Edits to a minibinder against glucose-inhibited division protein B

The target was glucose-inhibited division protein B from an unclassified Veillonella, possibly a single domain of it: MGLHKVTTLHGRAEDISHDSAHREAYDLVTSRAVARLPVLLEWALPYVKQNGYMVALKGAAYEEEMAEASKALKILKGSIEQVKPVQLPTLDDKRAIIYIKKTGVTPKLYPRKPKDIKTKPLV

The starting design was a 68-residue minibinder: MTKEEALEKEIRYVKENGDAGRPVLFALKVGKRRVKFIADSDTDDEIFEFMFEKALEKVEELEEEEKQ

Co-folded model of the target and the binder:
Amino acid sequence: MGLHKVTTLHGRAEDISHDSAHREAYDLVTSRAVARLPVLLEWALPYVKQNGYMVALKGAAYEEEMAEASKALKILKGSIEQVKPVQLPTLDDKRAIIYIKKTGVTPKLYPRKPKDIKTKPLV
Amino acid sequence: MTKEEALEKEIRYVKENGDAGRPVLFALKVGKRRVKFIADSDTDDEIFEFMFEKALEKVEELEEEEKQ
């Protein structure tokens, strides 16, 4: 499978998801940012179509982060469907790929303003 | 340009414009599926390529489910 057409929209994750052209418009959202899972969920889930997926790579604390994410998943309308432990060739720490299914419509409040997301994570 | 050159261009964009801990994004169309990547400048190239491969695998899964 290859890329047919690359169209780009560059910008901050929090800002673009309030645009109806992008909100809940993606079949799949992948994320690898250095943030705890509740923050990643707030950035990513507003882009995901209902029944679409978010894919996140997490490090050694991934089980702890999953436990922290219960409130965020409920609020943002996602459900962890699969967790796959993985090993990257050049990295020797424990990692996992987490697949999150979008189970409903994310309320319009989310994502909140950047400061609120970072300082008051949905935990 | 090749598909891999297009991806490398987007990876370069993320590395040049993303602040550490504050992600930027780009989007791709793979077949009929729209895929969005959220990343920051601290994302290791190997990790980014790994996540891209996993996204393509998931898209293939979804397309196979639709062929029923």

At the modelled site, the binder's second strand paired with the target strand running from Leu28 to Arg32. Its second helix lay across target Tyr53, Leu57, Ile97 and Tyr99, while its first helix and strand met the target's N-terminal segment. All structures and binding changes described here were computed, and none was measured. Each trial was compared with the baseline, the best design up to that point.

Trial 1 was F50L, in the second helix, where Phe50 had rested against target Leu57, Val86, Leu88 and Ile97. The modelled interaction got stronger, and the edit entered the baseline. Leu50 kept all these partners except Val86, while binder Ile47 and Met51 gained contacts. The smaller hydrophobic side chain may have let the helix settle more closely.

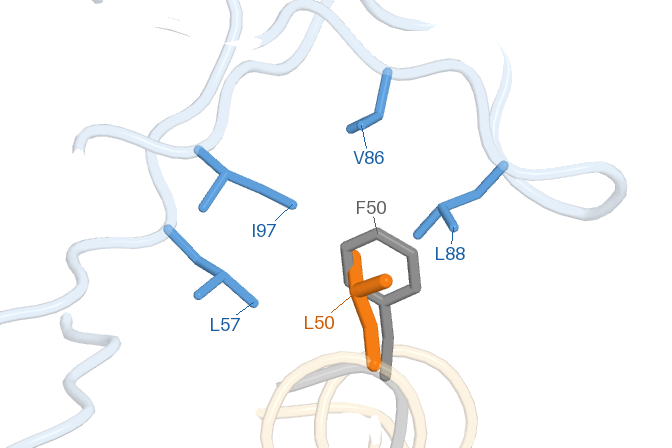
F50L with target Leu57, Val86, Leu88 and Ile97; in all close-ups the old side chain is gray, the new one orange and the target's residues blue. In every panel, a dashed line is a polar contact in that particular model; the discussion ignores those that don't recur across predictions.

Trial 2, K58E, replaced a second-helix lysine lying against target Leu28, Tyr53 and Tyr99. Computed binding fell sharply, and the edit was dropped. The binder could no longer be placed reliably. Glutamate offers the aromatic rings less hydrocarbon than lysine does, and nearby target Glu81 may have repelled it.

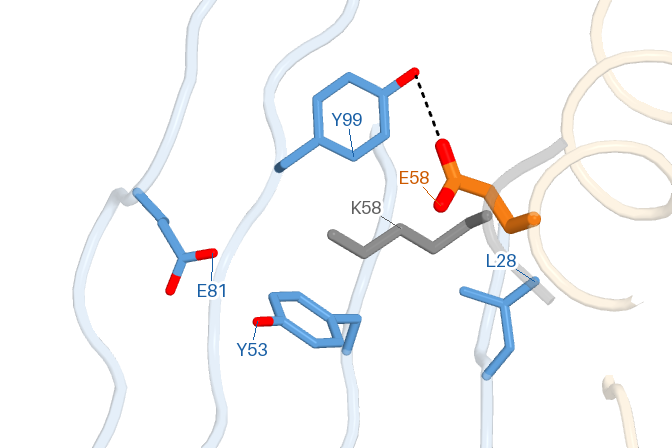
K58E with target Leu28, Tyr53, Glu81 and Tyr99.

Trial 3 was E63Y, late in the second helix, where Glu63 had no consistent partner. The variant was predicted to bind worse and was set aside. Tyr63 reached target Met1, but a salt bridge from binder Asp40 to target Arg32 disappeared, perhaps outweighing that peripheral gain.

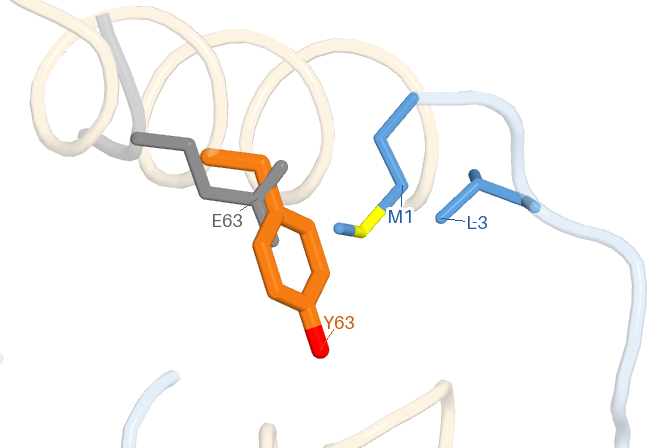
E63Y with target Met1 and Leu3.

Trial 4 combined L28K+K36H. Binder Leu28, in the first strand, had touched target Val6, and Lys36, in the second, had lain against target Tyr26, Val29 and Tyr47. The modelled interaction got weaker, so neither edit was kept. His36 retained the same partners, and Lys28 added target Leu3. A charge among hydrophobic residues may have been costly, but the two effects could not be separated.

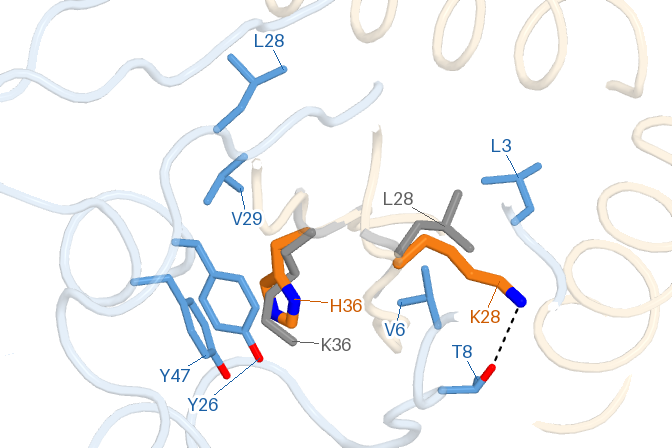
L28K+K36H with target Leu3, Val6, Tyr26, Val29 and Tyr47.

In trial 5, I38V shortened a second-strand side chain that had met target Val29, Ser31, Ala44 and Tyr47. This was expected to hurt binding and was not retained. Val38 preserved the backbone pairing, but of those four partners it reached only Ser31. Removing one methyl group probably left the pocket underfilled.

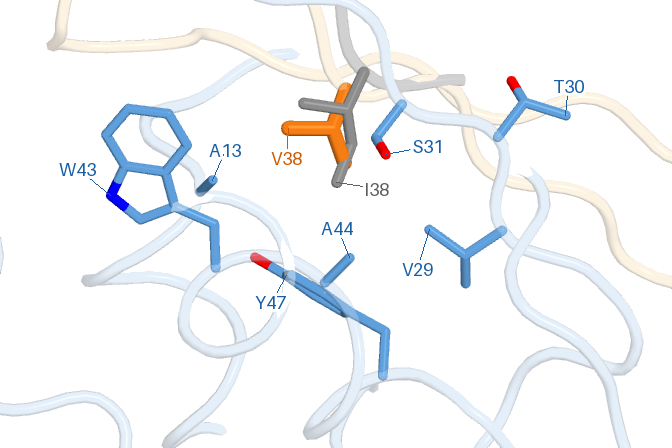
I38V with target Val29, Ser31, Ala44 and Tyr47.

Trial 6 was K36L, at the lysine beside target Tyr26, Val29 and Tyr47. Computed binding went up, and the edit joined the baseline. Leu36 kept those neighbours and the backbone hydrogen bonds to target Leu28 and Thr30. An uncharged, aliphatic side chain likely suited this hydrophobic patch better than a partly buried amine.

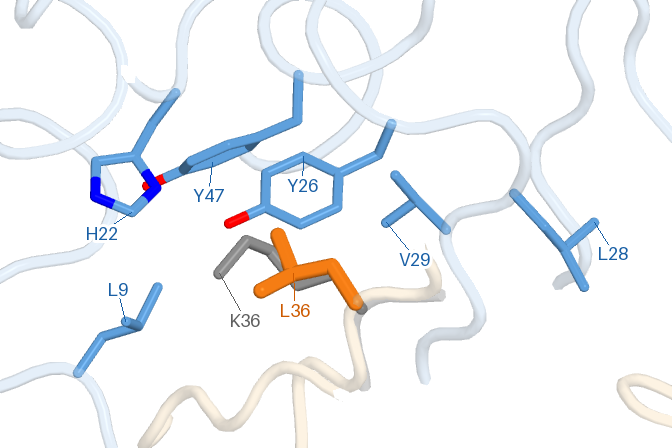
K36L with target Tyr26, Leu28, Val29 and Tyr47.

Trial 7, R34P, lay early in the second strand. Arg34 had hydrogen-bonded to target Tyr26, leaned on it, and paired with the backbone of target Asp27 and Leu28. The edit was predicted to be helpful and was carried forward. Pro34 kept only the Tyr26 packing and the Asp27 pairing, so the contacts did not explain the gain. Proline may have fixed the backbone in a suitable shape.

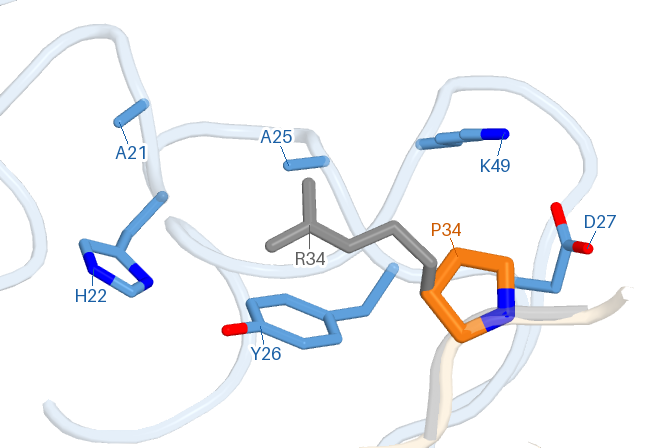
R34P with target Tyr26 and Asp27.

Trial 8 was Y13H, in the first helix, where Tyr13 had rested on target Thr8. Computed binding went down, and tyrosine stayed. His13 only grazed Thr8, suggesting that the smaller ring reached the target poorly in this baseline.

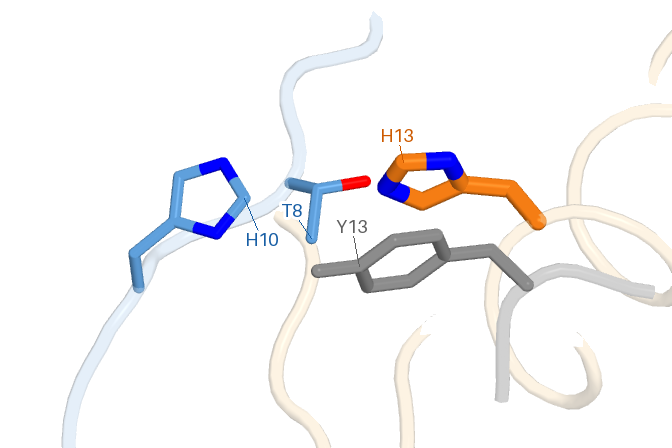
Y13H with target Thr8 and His10.

In trial 9, E10F replaced a first-helix glutamate that had touched target Val6 and hydrogen-bonded to target Thr8. The design was predicted to bind better and became the baseline. Phe10 had no stable target contact, but binder Met1 now paired with the backbone of target Leu3, and binder Met1 and Phe26 both met target Val6. The benefit may therefore have been indirect, through rearrangement around the target's N-terminal segment.

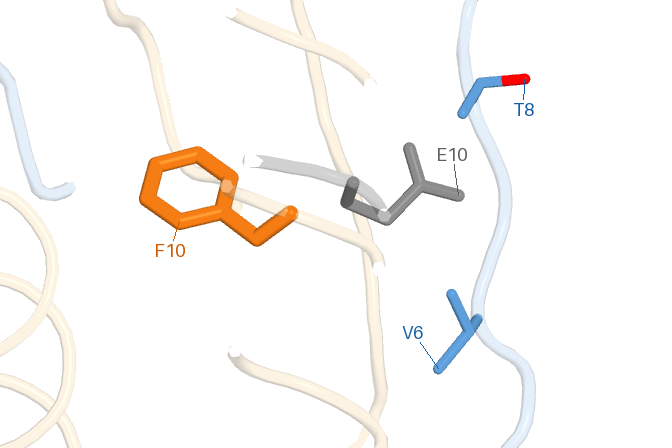
E10F with target Val6 and Thr8.

Trial 10 was K54R, in the second helix. Lys54 had touched target Ile97 and sat near the like charge of target Lys84. Computed binding was essentially unchanged, and the baseline stood. Arg54 kept the Ile97 contact without the close approach to Lys84, so either long, basic side chain seemed adequate.

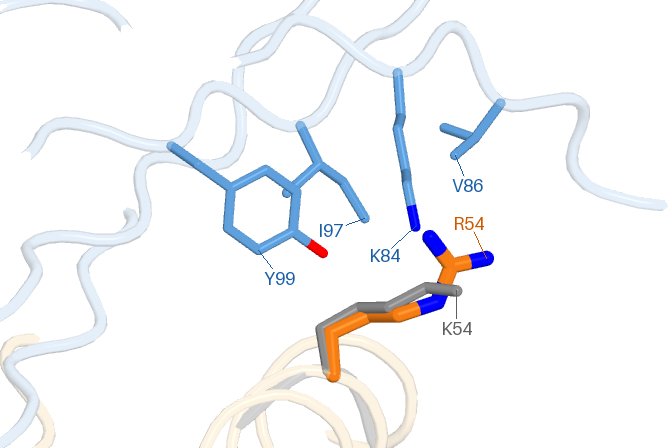
K54R with target Lys84 and Ile97.

Trial 11 paired F26L+K58E. Phe26, in the first strand, had covered target Val6 and Thr8, and Lys58 still lay against target Leu28, Tyr53 and Tyr99. The modelled interaction got much weaker, and both edits were discarded. Leu26 lost Val6, while Glu58 and binder Leu62 both lost Tyr53. Given trial 2, K58E was the likelier cause, although F26L was never tested alone.

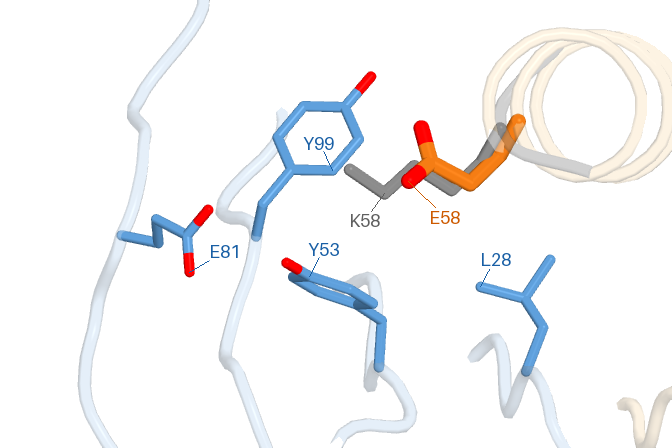
K58E with target Leu28, Tyr53, Glu81 and Tyr99.

Trial 12 was Y13H+A55S. Tyr13 by then touched target Thr8 and His10, and Ala55, in the second helix, only brushed target Leu28 and Thr30. The pair was expected to help binding, and both edits entered the baseline. His13 met Thr8 and hydrogen-bonded to the backbone of target Leu9, while Ser55 hydrogen-bonded to Thr30. Because Y13H alone had been unfavourable, the serine may have supplied the gain. However, E10F had arrived since then and may have changed how histidine fitted, so neither edit could be credited alone.

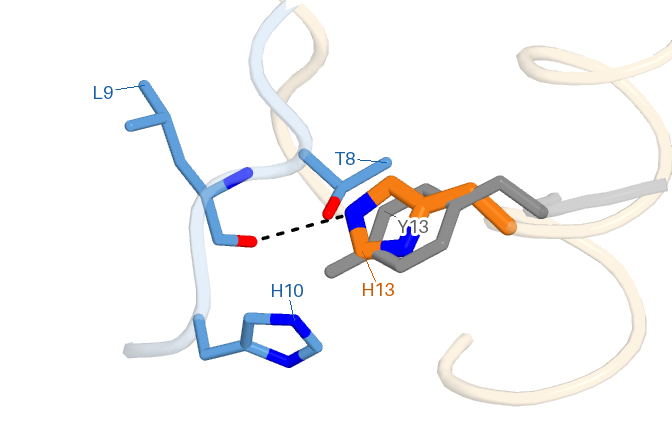
Y13H with target Thr8, Leu9 and His10.

Trial 13, E46Q, neutralized a second-helix glutamate hydrogen-bonded to target Thr90. It was predicted to be harmless but brought no gain, and was not adopted. Gln46 made the same bond, which apparently did not require a charge.

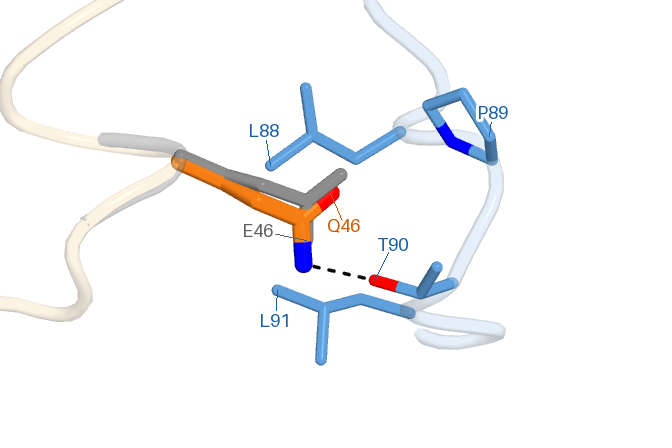
E46Q with target Leu88, Pro89, Thr90 and Leu91.

Trial 14 was L56I, at a second-helix leucine in marginal contact with target Met1 and Leu3. The modelled interaction stayed about the same, leaving the baseline in place. Ile56 sat more firmly against Leu3, but this edge contact seemed to matter little.

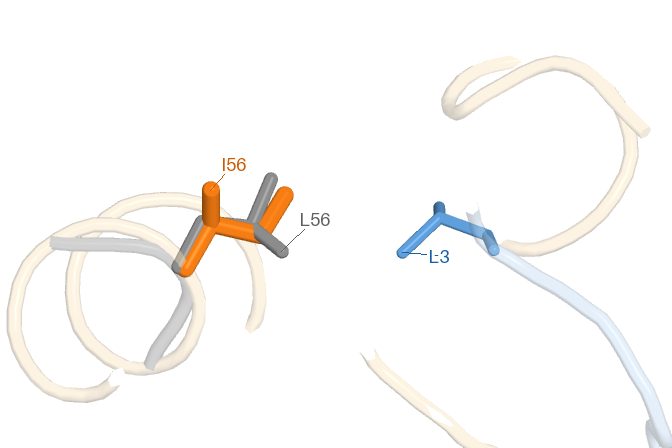
L56I with target Leu3.

In trial 15, F37N replaced a second-strand ring that had rested on target Thr30. The edit was predicted to be harmful and was rejected. Asn37 hydrogen-bonded to Thr30, but binder Ser55 lost its own bond to that residue, and binder Glu57 lost a salt bridge to target Lys84. The design probably traded one hydrogen bond for another while giving up aromatic packing.

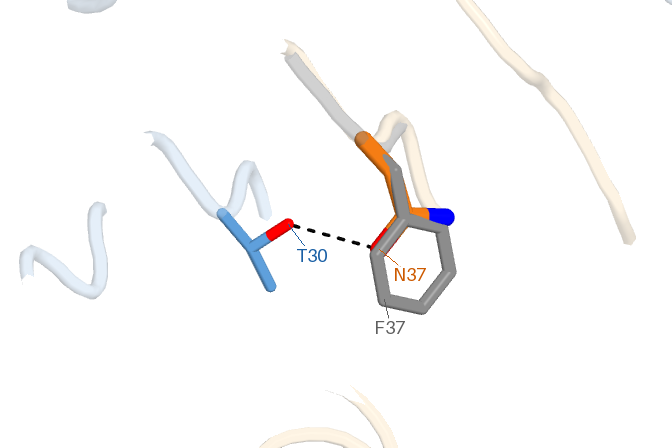
F37N with target Thr30.

Trial 16 was L62M, late in the second helix, where Leu62 had touched target Tyr53. Computed binding hardly moved, and leucine remained. Met62 kept Tyr53 and also reached target Asp27, suggesting that either hydrophobic side chain could cover this spot.

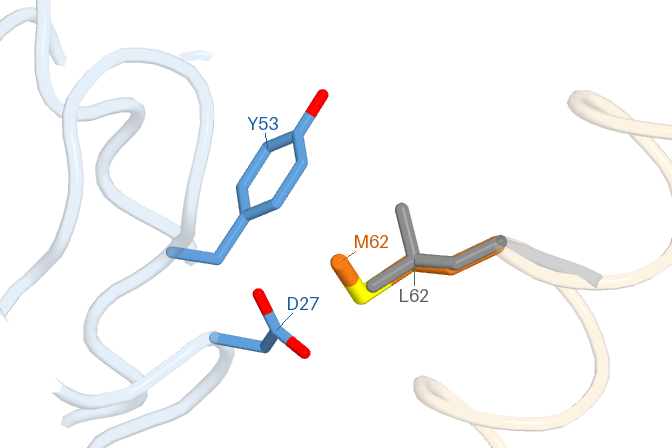
L62M with target Asp27 and Tyr53.

Trial 17 combined K3F+M51V. Lys3, in the first helix, had scarcely reached target Leu3, whereas Met51, in the second, spanned target Thr30, Ser31, Arg32 and Leu57. The variant was predicted to bind far worse and was dropped. Phe3 remained marginal, Val51 kept only Leu57, and binder Asp40 and Asp42 lost their salt bridges to Arg32. Shortening the central methionine was the more plausible cause, though it was not isolated.

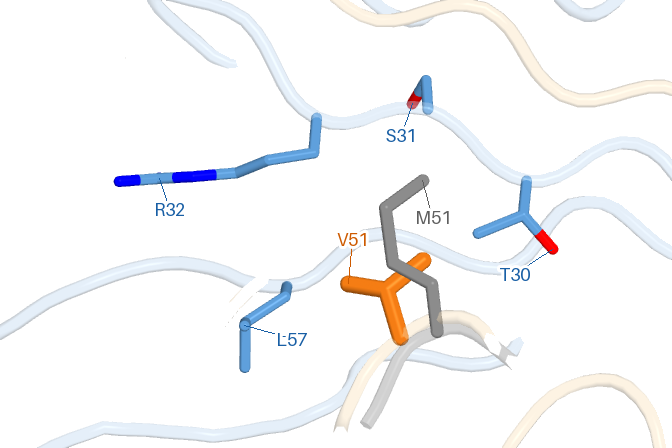
M51V with target Thr30, Ser31, Arg32 and Leu57.

The best design came from trial 12 and carried E10F+Y13H+R34P+K36L+F50L+A55S. It was predicted to bind far better than the start, with a confidently modelled interface: MTKEEALEKFIRHVKENGDAGRPVLFALKVGKRPVLFIADSDTDDEIFELMFEKSLEKVEELEEEEKQ

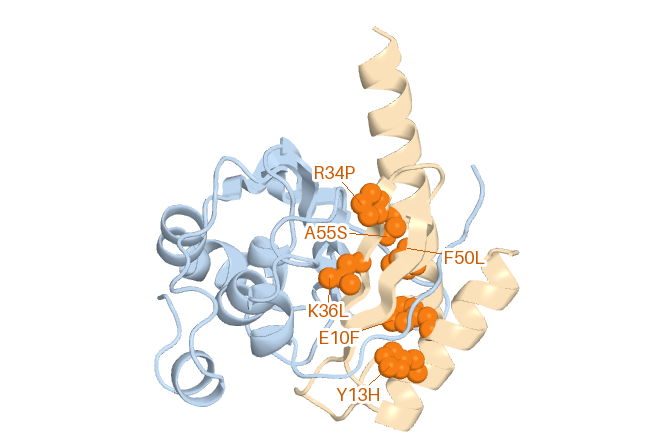
The final complex, with the target pale blue, the binder pale orange and side chains that differ from the start as orange spheres.

Overall, the predictions favored a binder strand paired with target Asp27 to Arg32, carrying proline at binder position 34, leucine at 36, an aromatic ring at 37 and isoleucine at 38. On the second helix they favored leucine at 50 and lysine at 58, beside target Tyr53 and Tyr99. Less directly, they supported a long methionine at 51, a small hydroxyl at 55 facing target Thr30, and acidic residues at 40 and 42 around target Arg32. Near the target's N-terminus they favored phenylalanine at binder position 10, with histidine at 13 succeeding only alongside it and Ser55. Positions 46, 54, 56 and 62 tolerated conservative edits. The changes to avoid, according to these predictions, were glutamate at 58, tyrosine at 63, a small polar residue at 37, and shorter side chains at 38 and probably 51.